# Substitutions in a nanobody modelled against CutA

The target is the divalent-cation tolerance protein CutA from Hyphomicrobiales.

Target sequence: MELMQDESPDRLVCVQVTYADAKLARAVAKEIVEKRLAACVHQVRISSTYVWEGKVEEEAEHLLTAKTTMLRARDLETFIRANHPYDEPEFLVLPADAASEGYAKWVRESVA

Starting nanobody, numbered sequentially: QVQLVESGGGLVQVGGSLRLSCVVSGSSLDKVVLGWYRQAPGKRREMVADITNNYPPLYAGSVKGRFTISRDNAKKTSYLQMNNVKPEDTGVYYCRLLSFYEYWGQGTQVTVSS

Predicted complex (target, then binder):
Amino acid sequence: MELMQDESPDRLVCVQVTYADAKLARAVAKEIVEKRLAACVHQVRISSTYVWEGKVEEEAEHLLTAKTTMLRARDLETFIRANHPYDEPEFLVLPADAASEGYAKWVRESVA
Amino acid sequence: QVQLVESGGGLVQVGGSLRLSCVVSGSSLDKVVLGWYRQAPGKRREMVADITNNYPPLYAGSVKGRFTISRDNAKKTSYLQMNNVKPEDTGVYYCRLLSFYEYWGQGTQVTVSS
């Protein structure tokens, strides 16, 4: 098990971003991997609950979780903002505290 | 067309300082990723430093505390300040800009001598 340091460029992170459209989400996930912005992207159908204009809203959405490095997450944000339907899309970077050595190596090599 | 032109490379003594500059034409520096990479003979090109609008700069472990990346958006210029240089810092230094597309400069040679 590898313990990860804050602010290291090669620290593993998960990036979360959401899309309303399943087909767009799948296309974006494919492009993310093809551009070496992430080693893997999971897509999950979700139900979102939030307050908008004073009312509680419920929406079906698609969550992408990308497995990448701290450094490539910055490239990924640039790519997502250039192609996302929303002006302010959900883009959340979740740094890992630790990962198995083999998995960490694979992620880093996939995005090198 | 986006172009990146590096300057400021050269010969520097161990423990000395050098500042690299990268002038960008054909793009604003808003909403881009700016970086510096280097390549030593016989090695892969490696990340040195990275700066965006939204996050603190990132540095390779080997240069953290010695090198500083910065930017001047009005001059469309990215800088790499190299302090306390070591022989391991010898190589060709490349400026990088990522927007929707990735752009690289042609590189500037830095040679650290004792």

All structures and binding effects are computational predictions, not experimental measurements.

## P57A, R96H and S99N

The predicted outcome of P57A, R96H and S99N is a large loss of binding relative to the template, the best design so far. In CDR3, R96 forms a salt bridge with target D75, which a shorter, mostly neutral histidine is unlikely to sustain. Binder P57 and S99 only graze CutA. The variant cannot be placed reliably, so this explanation is tentative.

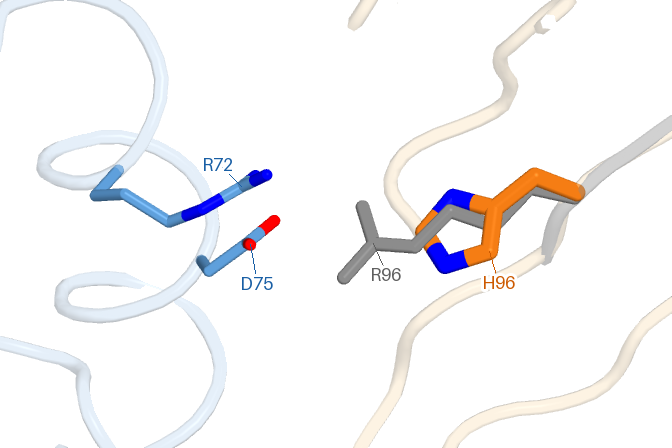
R96H laid onto the earlier pose near target R72 and D75, with the old side chain gray, the new orange and target residues blue. Throughout, dashed lines are the polar contacts of just the one model drawn; the text follows the consensus of the predictions, so the two can differ.

## D50Y and Y59K

The D50Y/Y59K variant is predicted to bind far more weakly than the template. In CDR2, D50 pairs with target R74 and rests against L71, while Y59 is peripheral. No dependable pose emerges, but losing the charge pair is a plausible cause.

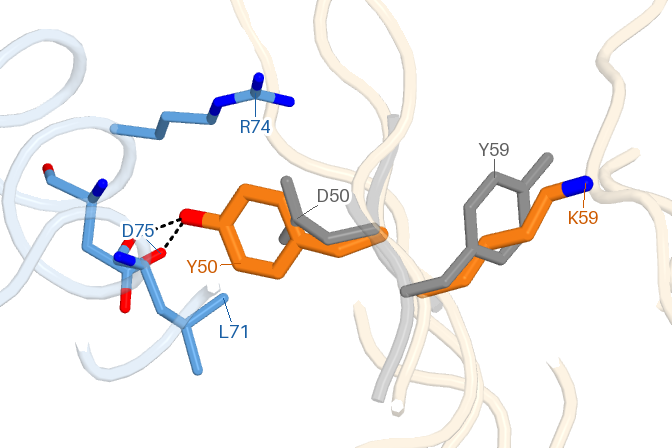
D50Y and Y59K with target L71, R74 and D75.

## V33N, Y55W and Y101N

Together, V33N, Y55W and Y101N are predicted to improve binding, and all enter the template. In CDR1, V33 merely lies against target R74, whereas asparagine hydrogen-bonds to that residue's backbone and to target D75 and T78. The larger ring of W55 keeps tyrosine's contacts with target R74 and E77 and extends onto A73 and V93. Binder N101 only brushes target K35, so the gain probably arises at positions 33 or 55.

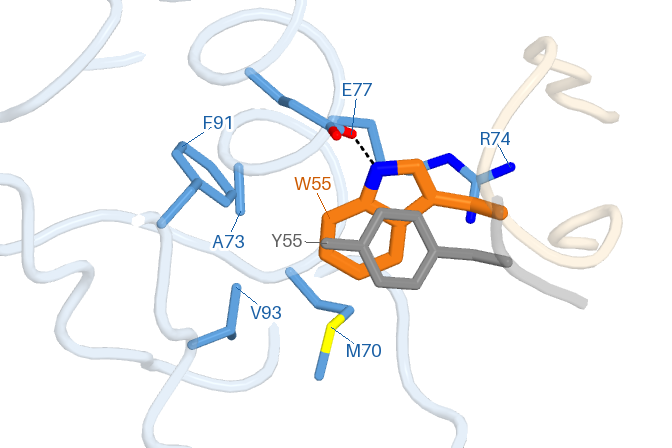
Y55W with target A73, R74, E77 and V93.

## N54Y, L58P and F100N

The computed outcome of N54Y, L58P and F100N is a large loss of binding. In the template, N54 hydrogen-bonds to target E77, L58 covers target P9, L71 and R74, and F100 meets target K35, F79 and N83. The variant's placement is uncertain, but it gives up nonpolar surface in both CDR2 and CDR3, and proline may distort the backbone.

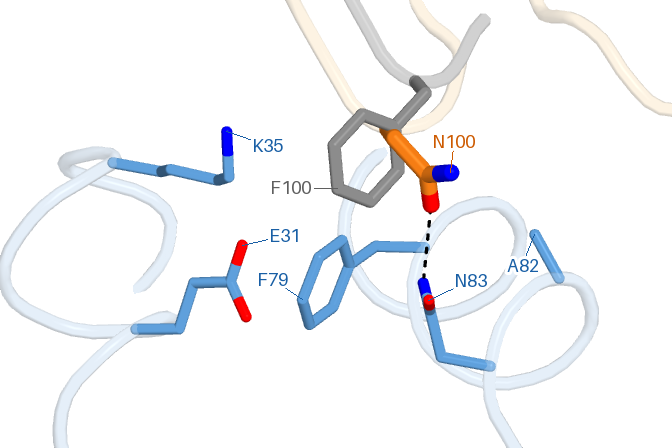
F100N with target K35, F79 and N83.

## N54D, L58T and L98I

The N54D/L58T/L98I variant is modelled as a far weaker binder than the template. Without a reliable pose, the reasons remain conjecture. Aspartate could repel target E77, threonine offers target P9 and L71 less nonpolar surface, and isoleucine may fit differently against target D75.

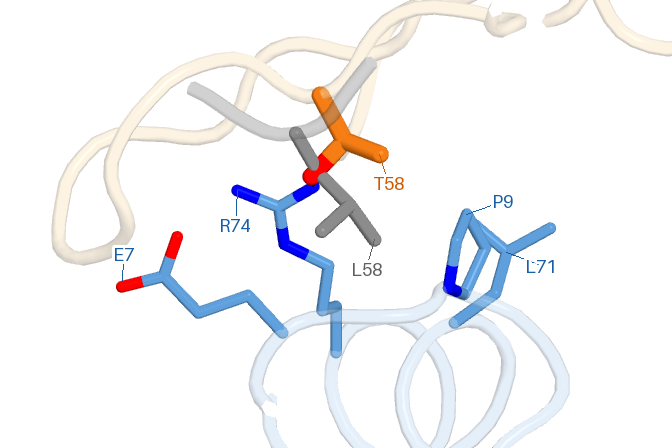
L58T with target P9, L71 and R74.

## K31R, D50Y and R96L

K31R, D50Y and R96L are expected to impair binding severely. Y50 packs into the site and hydrogen-bonds to target D75, but cannot replace aspartate's salt bridge to target R74. L96 loses the bridge to target D75 and finds no lasting partner, while position 31 stays marginal. The new contacts apparently fail to compensate for the lost charge pairs.

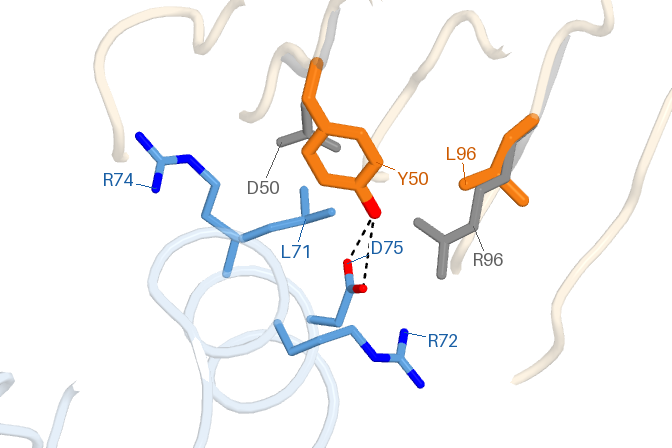
D50Y and R96L with target L71, R72, R74 and D75.

## T52D

The predicted outcome of T52D is a loss of binding. Threonine rests against target R74; aspartate abandons that contact and sits near the like charge of target E77. Binder D50 also loses its backbone hydrogen bond with target R74. Repulsion from a neighbouring acid thus seems to outweigh any attraction to the arginine.

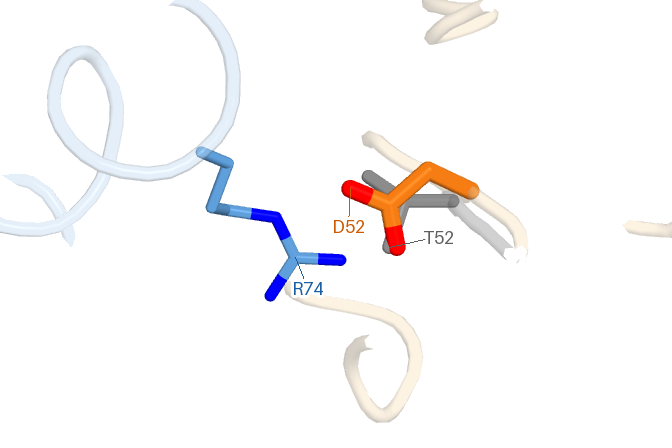
T52D with target R74.

## S99Y and F100L

The S99Y/F100L variant is predicted to bind more strongly than the template, and replaces it. Where serine scarcely reaches target T78, tyrosine lies across T78 and A82 on the target helix. L100 retains contact with target F79, exchanges N83 for A82, and adds a backbone hydrogen bond with target K35. Fuller coverage of the helix may explain the gain, although neither substitution is tested alone.

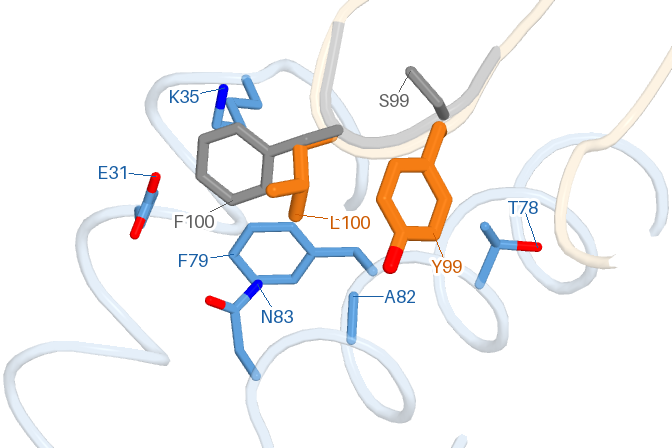
S99Y and F100L with target K35, T78, F79 and A82.

## N33V, N54D and W55Y

N33V, N54D and W55Y are computed to impair binding. Valine cannot make the side-chain hydrogen bonds of N33, D54 loses the bond to target E77, and Y55 no longer covers target A73, R74 and V93. This supports the value of N33 and W55, though the added acid may share responsibility.

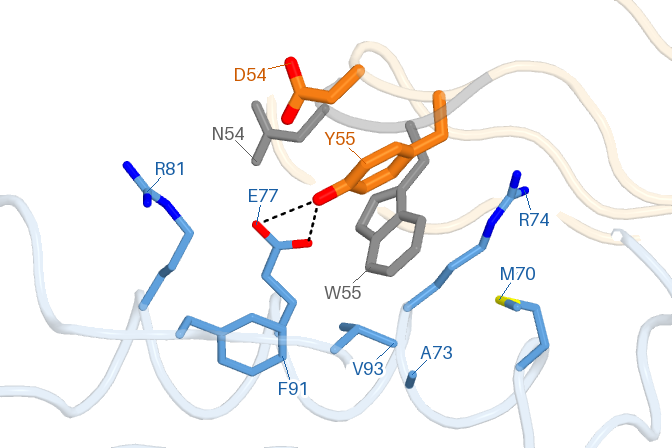
W55Y and N54D with target A73, R74, E77 and V93.

## L98F

The modelled outcome of L98F is a gain in binding, and it is carried forward. Leucine at this CDR3 position contacts only target D75, whereas phenylalanine also reaches target L37, T78 and F79. Binder N101 gains a hydrogen bond to target K35 as well. The gain belongs to this single substitution, probably because the ring fills a partly hydrophobic patch.

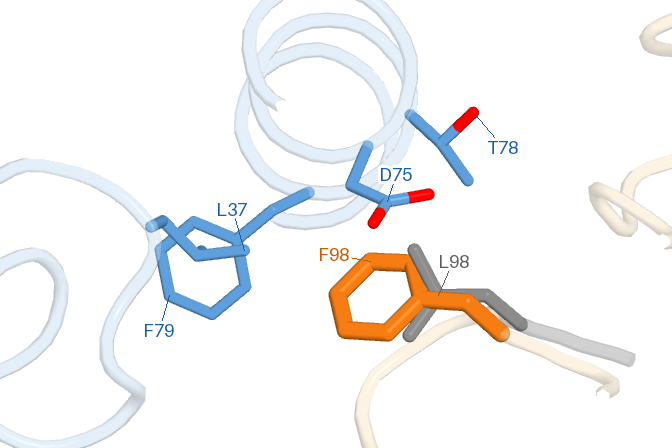
L98F with target L37, D75, T78 and F79.

## N33L, R96Y and L100Y

The N33L/R96Y/L100Y variant is expected to bind more weakly than the template. L33 replaces hydrogen bonds with packing, and Y96 reduces the salt bridge with target D75 to a hydrogen bond. Framework Y37 and M47 also release target R72 and P9, respectively. Y100 adds contacts with target N83 and the A82 backbone, but any benefit appears outweighed.

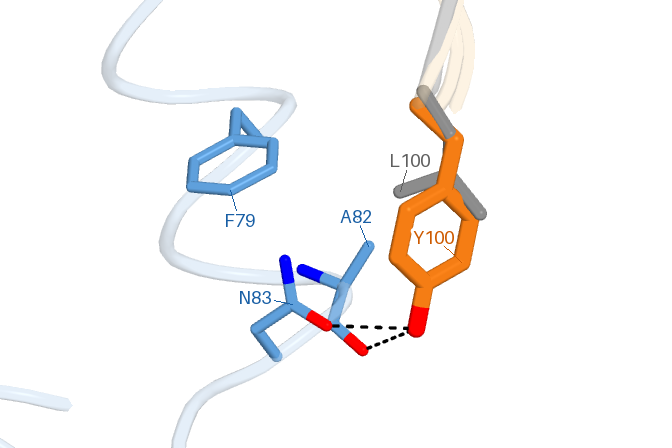
L100Y with target F79, A82 and N83.

## I51L and F98Y

I51L and F98Y are predicted to impair binding. Y98 keeps target D75 and T78 but loses L37 and F79, and binder N101 no longer bonds to target K35. The hydroxyl may be poorly tolerated by the nonpolar patch. Position 51 hardly meets CutA in either form, though an indirect effect is possible.

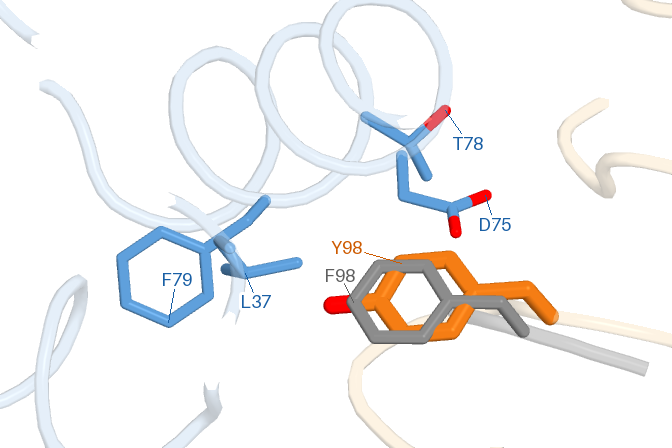
F98Y with target L37, D75, T78 and F79.

## D50N, P57S and L58F

The computed outcome of D50N, P57S and L58F is a loss of binding. N50 still hydrogen-bonds to target R74 but forms no salt bridge. F58 spreads onto target E7 and M70, and position 57 remains peripheral. Because asparagine nearly matches aspartate in shape, the result suggests that charge matters at position 50.

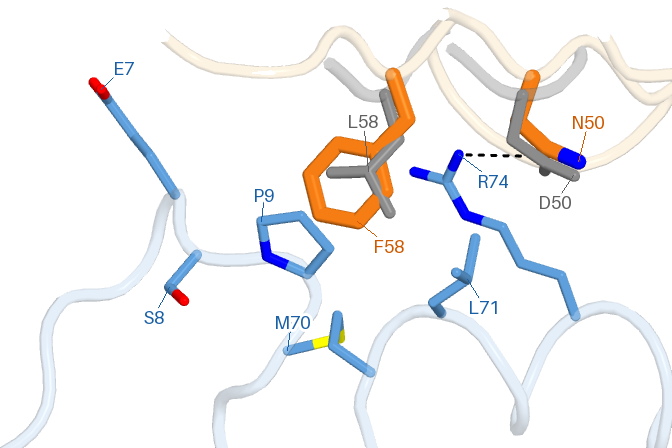
L58F and D50N with target E7, P9, M70, L71 and R74.

## N33S, N54Y and L100D

The N33S/N54Y/L100D variant is modelled as a weaker binder than the template. Serine keeps the bonds to target D75 and T78 but misses the R74 backbone. Y54 trades a hydrogen bond for packing against target E77 and R81. D100 leaves target F79 and A82 and lies near the acidic target E31, while binder Y99 loses its helix contacts. Repulsion and lost packing could both contribute.

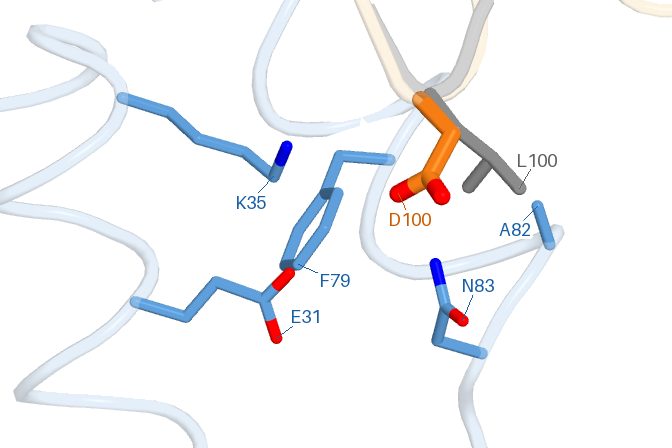
L100D with target E31, K35, F79 and A82.

## Y59Q, R96T and F98L

Y59Q, R96T and F98L are expected to impair binding greatly. T96 loses the salt bridge to target D75, and L98 retains almost none of phenylalanine's packing. Binder Y99 and L100 shed contacts too, suggesting a general loosening of CDR3. Position 59 still only skims target P9.

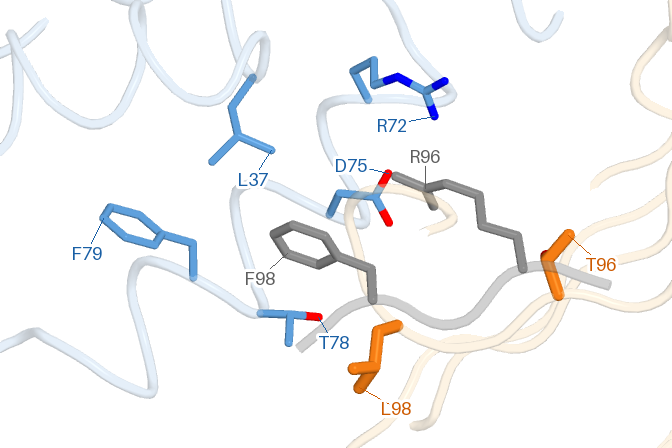
F98L and R96T with target L37, D75, T78 and F79.

## N33R and L100K

The predicted outcome of N33R and L100K is a large loss of binding. R33 gains a salt bridge to target D75, but gives up asparagine's bonds to target R74 and T78 and approaches the positive target R72. Binder D50 and T52 stop packing against target R74, perhaps through crowding. K100 keeps target A82 but loses F79 and K35.

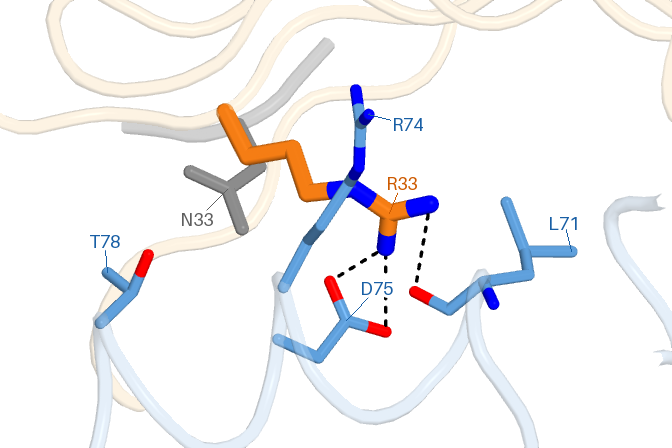
N33R with target L71, R74, D75 and T78.

## P56D

The P56D variant is predicted to bind about as well as the template, and is not adopted. Both residues make a backbone hydrogen bond with target R74, which may explain why the side chain matters little at this CDR2 position.

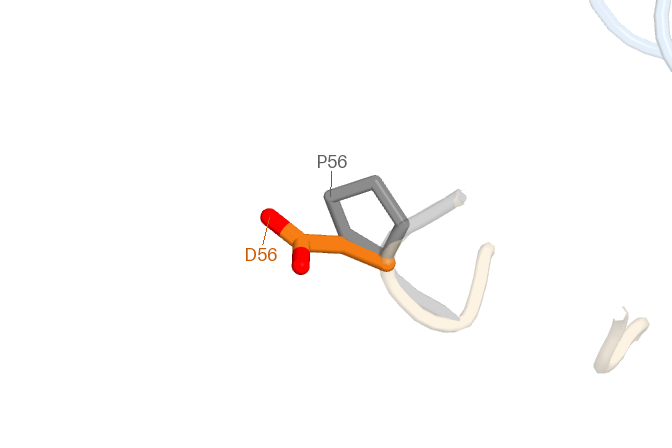
P56D, with no target residue close enough to be drawn.

## The resulting design

The best design carries V33N, Y55W, L98F, S99Y, F100L and Y101N. It is predicted to bind far better than the starting nanobody, with a confidently modelled interface.

Final sequence: QVQLVESGGGLVQVGGSLRLSCVVSGSSLDKVNLGWYRQAPGKRREMVADITNNWPPLYAGSVKGRFTISRDNAKKTSYLQMNNVKPEDTGVYYCRLFYLNEYWGQGTQVTVSS

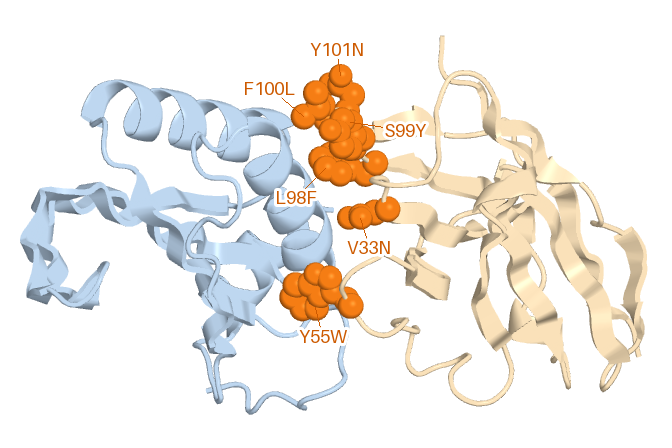
The final complex, with the target pale blue, the binder pale orange and side chains that differ from the start as orange spheres.

## What the predictions favor

Around target R74 and D75, the predictions favor complementary charges: aspartate at binder position 50 and arginine at 96, supported by a compact, hydrogen-bonding asparagine at 33. Every variant that replaces one of these fares worse, although always alongside other substitutions.

Beyond this polar centre, they favor aromatic and aliphatic packing. Tryptophan at 55 reaches target A73 and V93, leucine at 58 covers target P9 and L71, and Y99 and L100 follow the target helix from T78 to A82. Phenylalanine at 98, against target L37 and F79, has the most direct support.

The models argue against acids at binder positions 52 and 54 near target E77, either charge at 100, bulky residues at 33, and probably a hydroxyl on the ring at 98. Extra contacts elsewhere do not appear to repay the loss of the central salt bridges.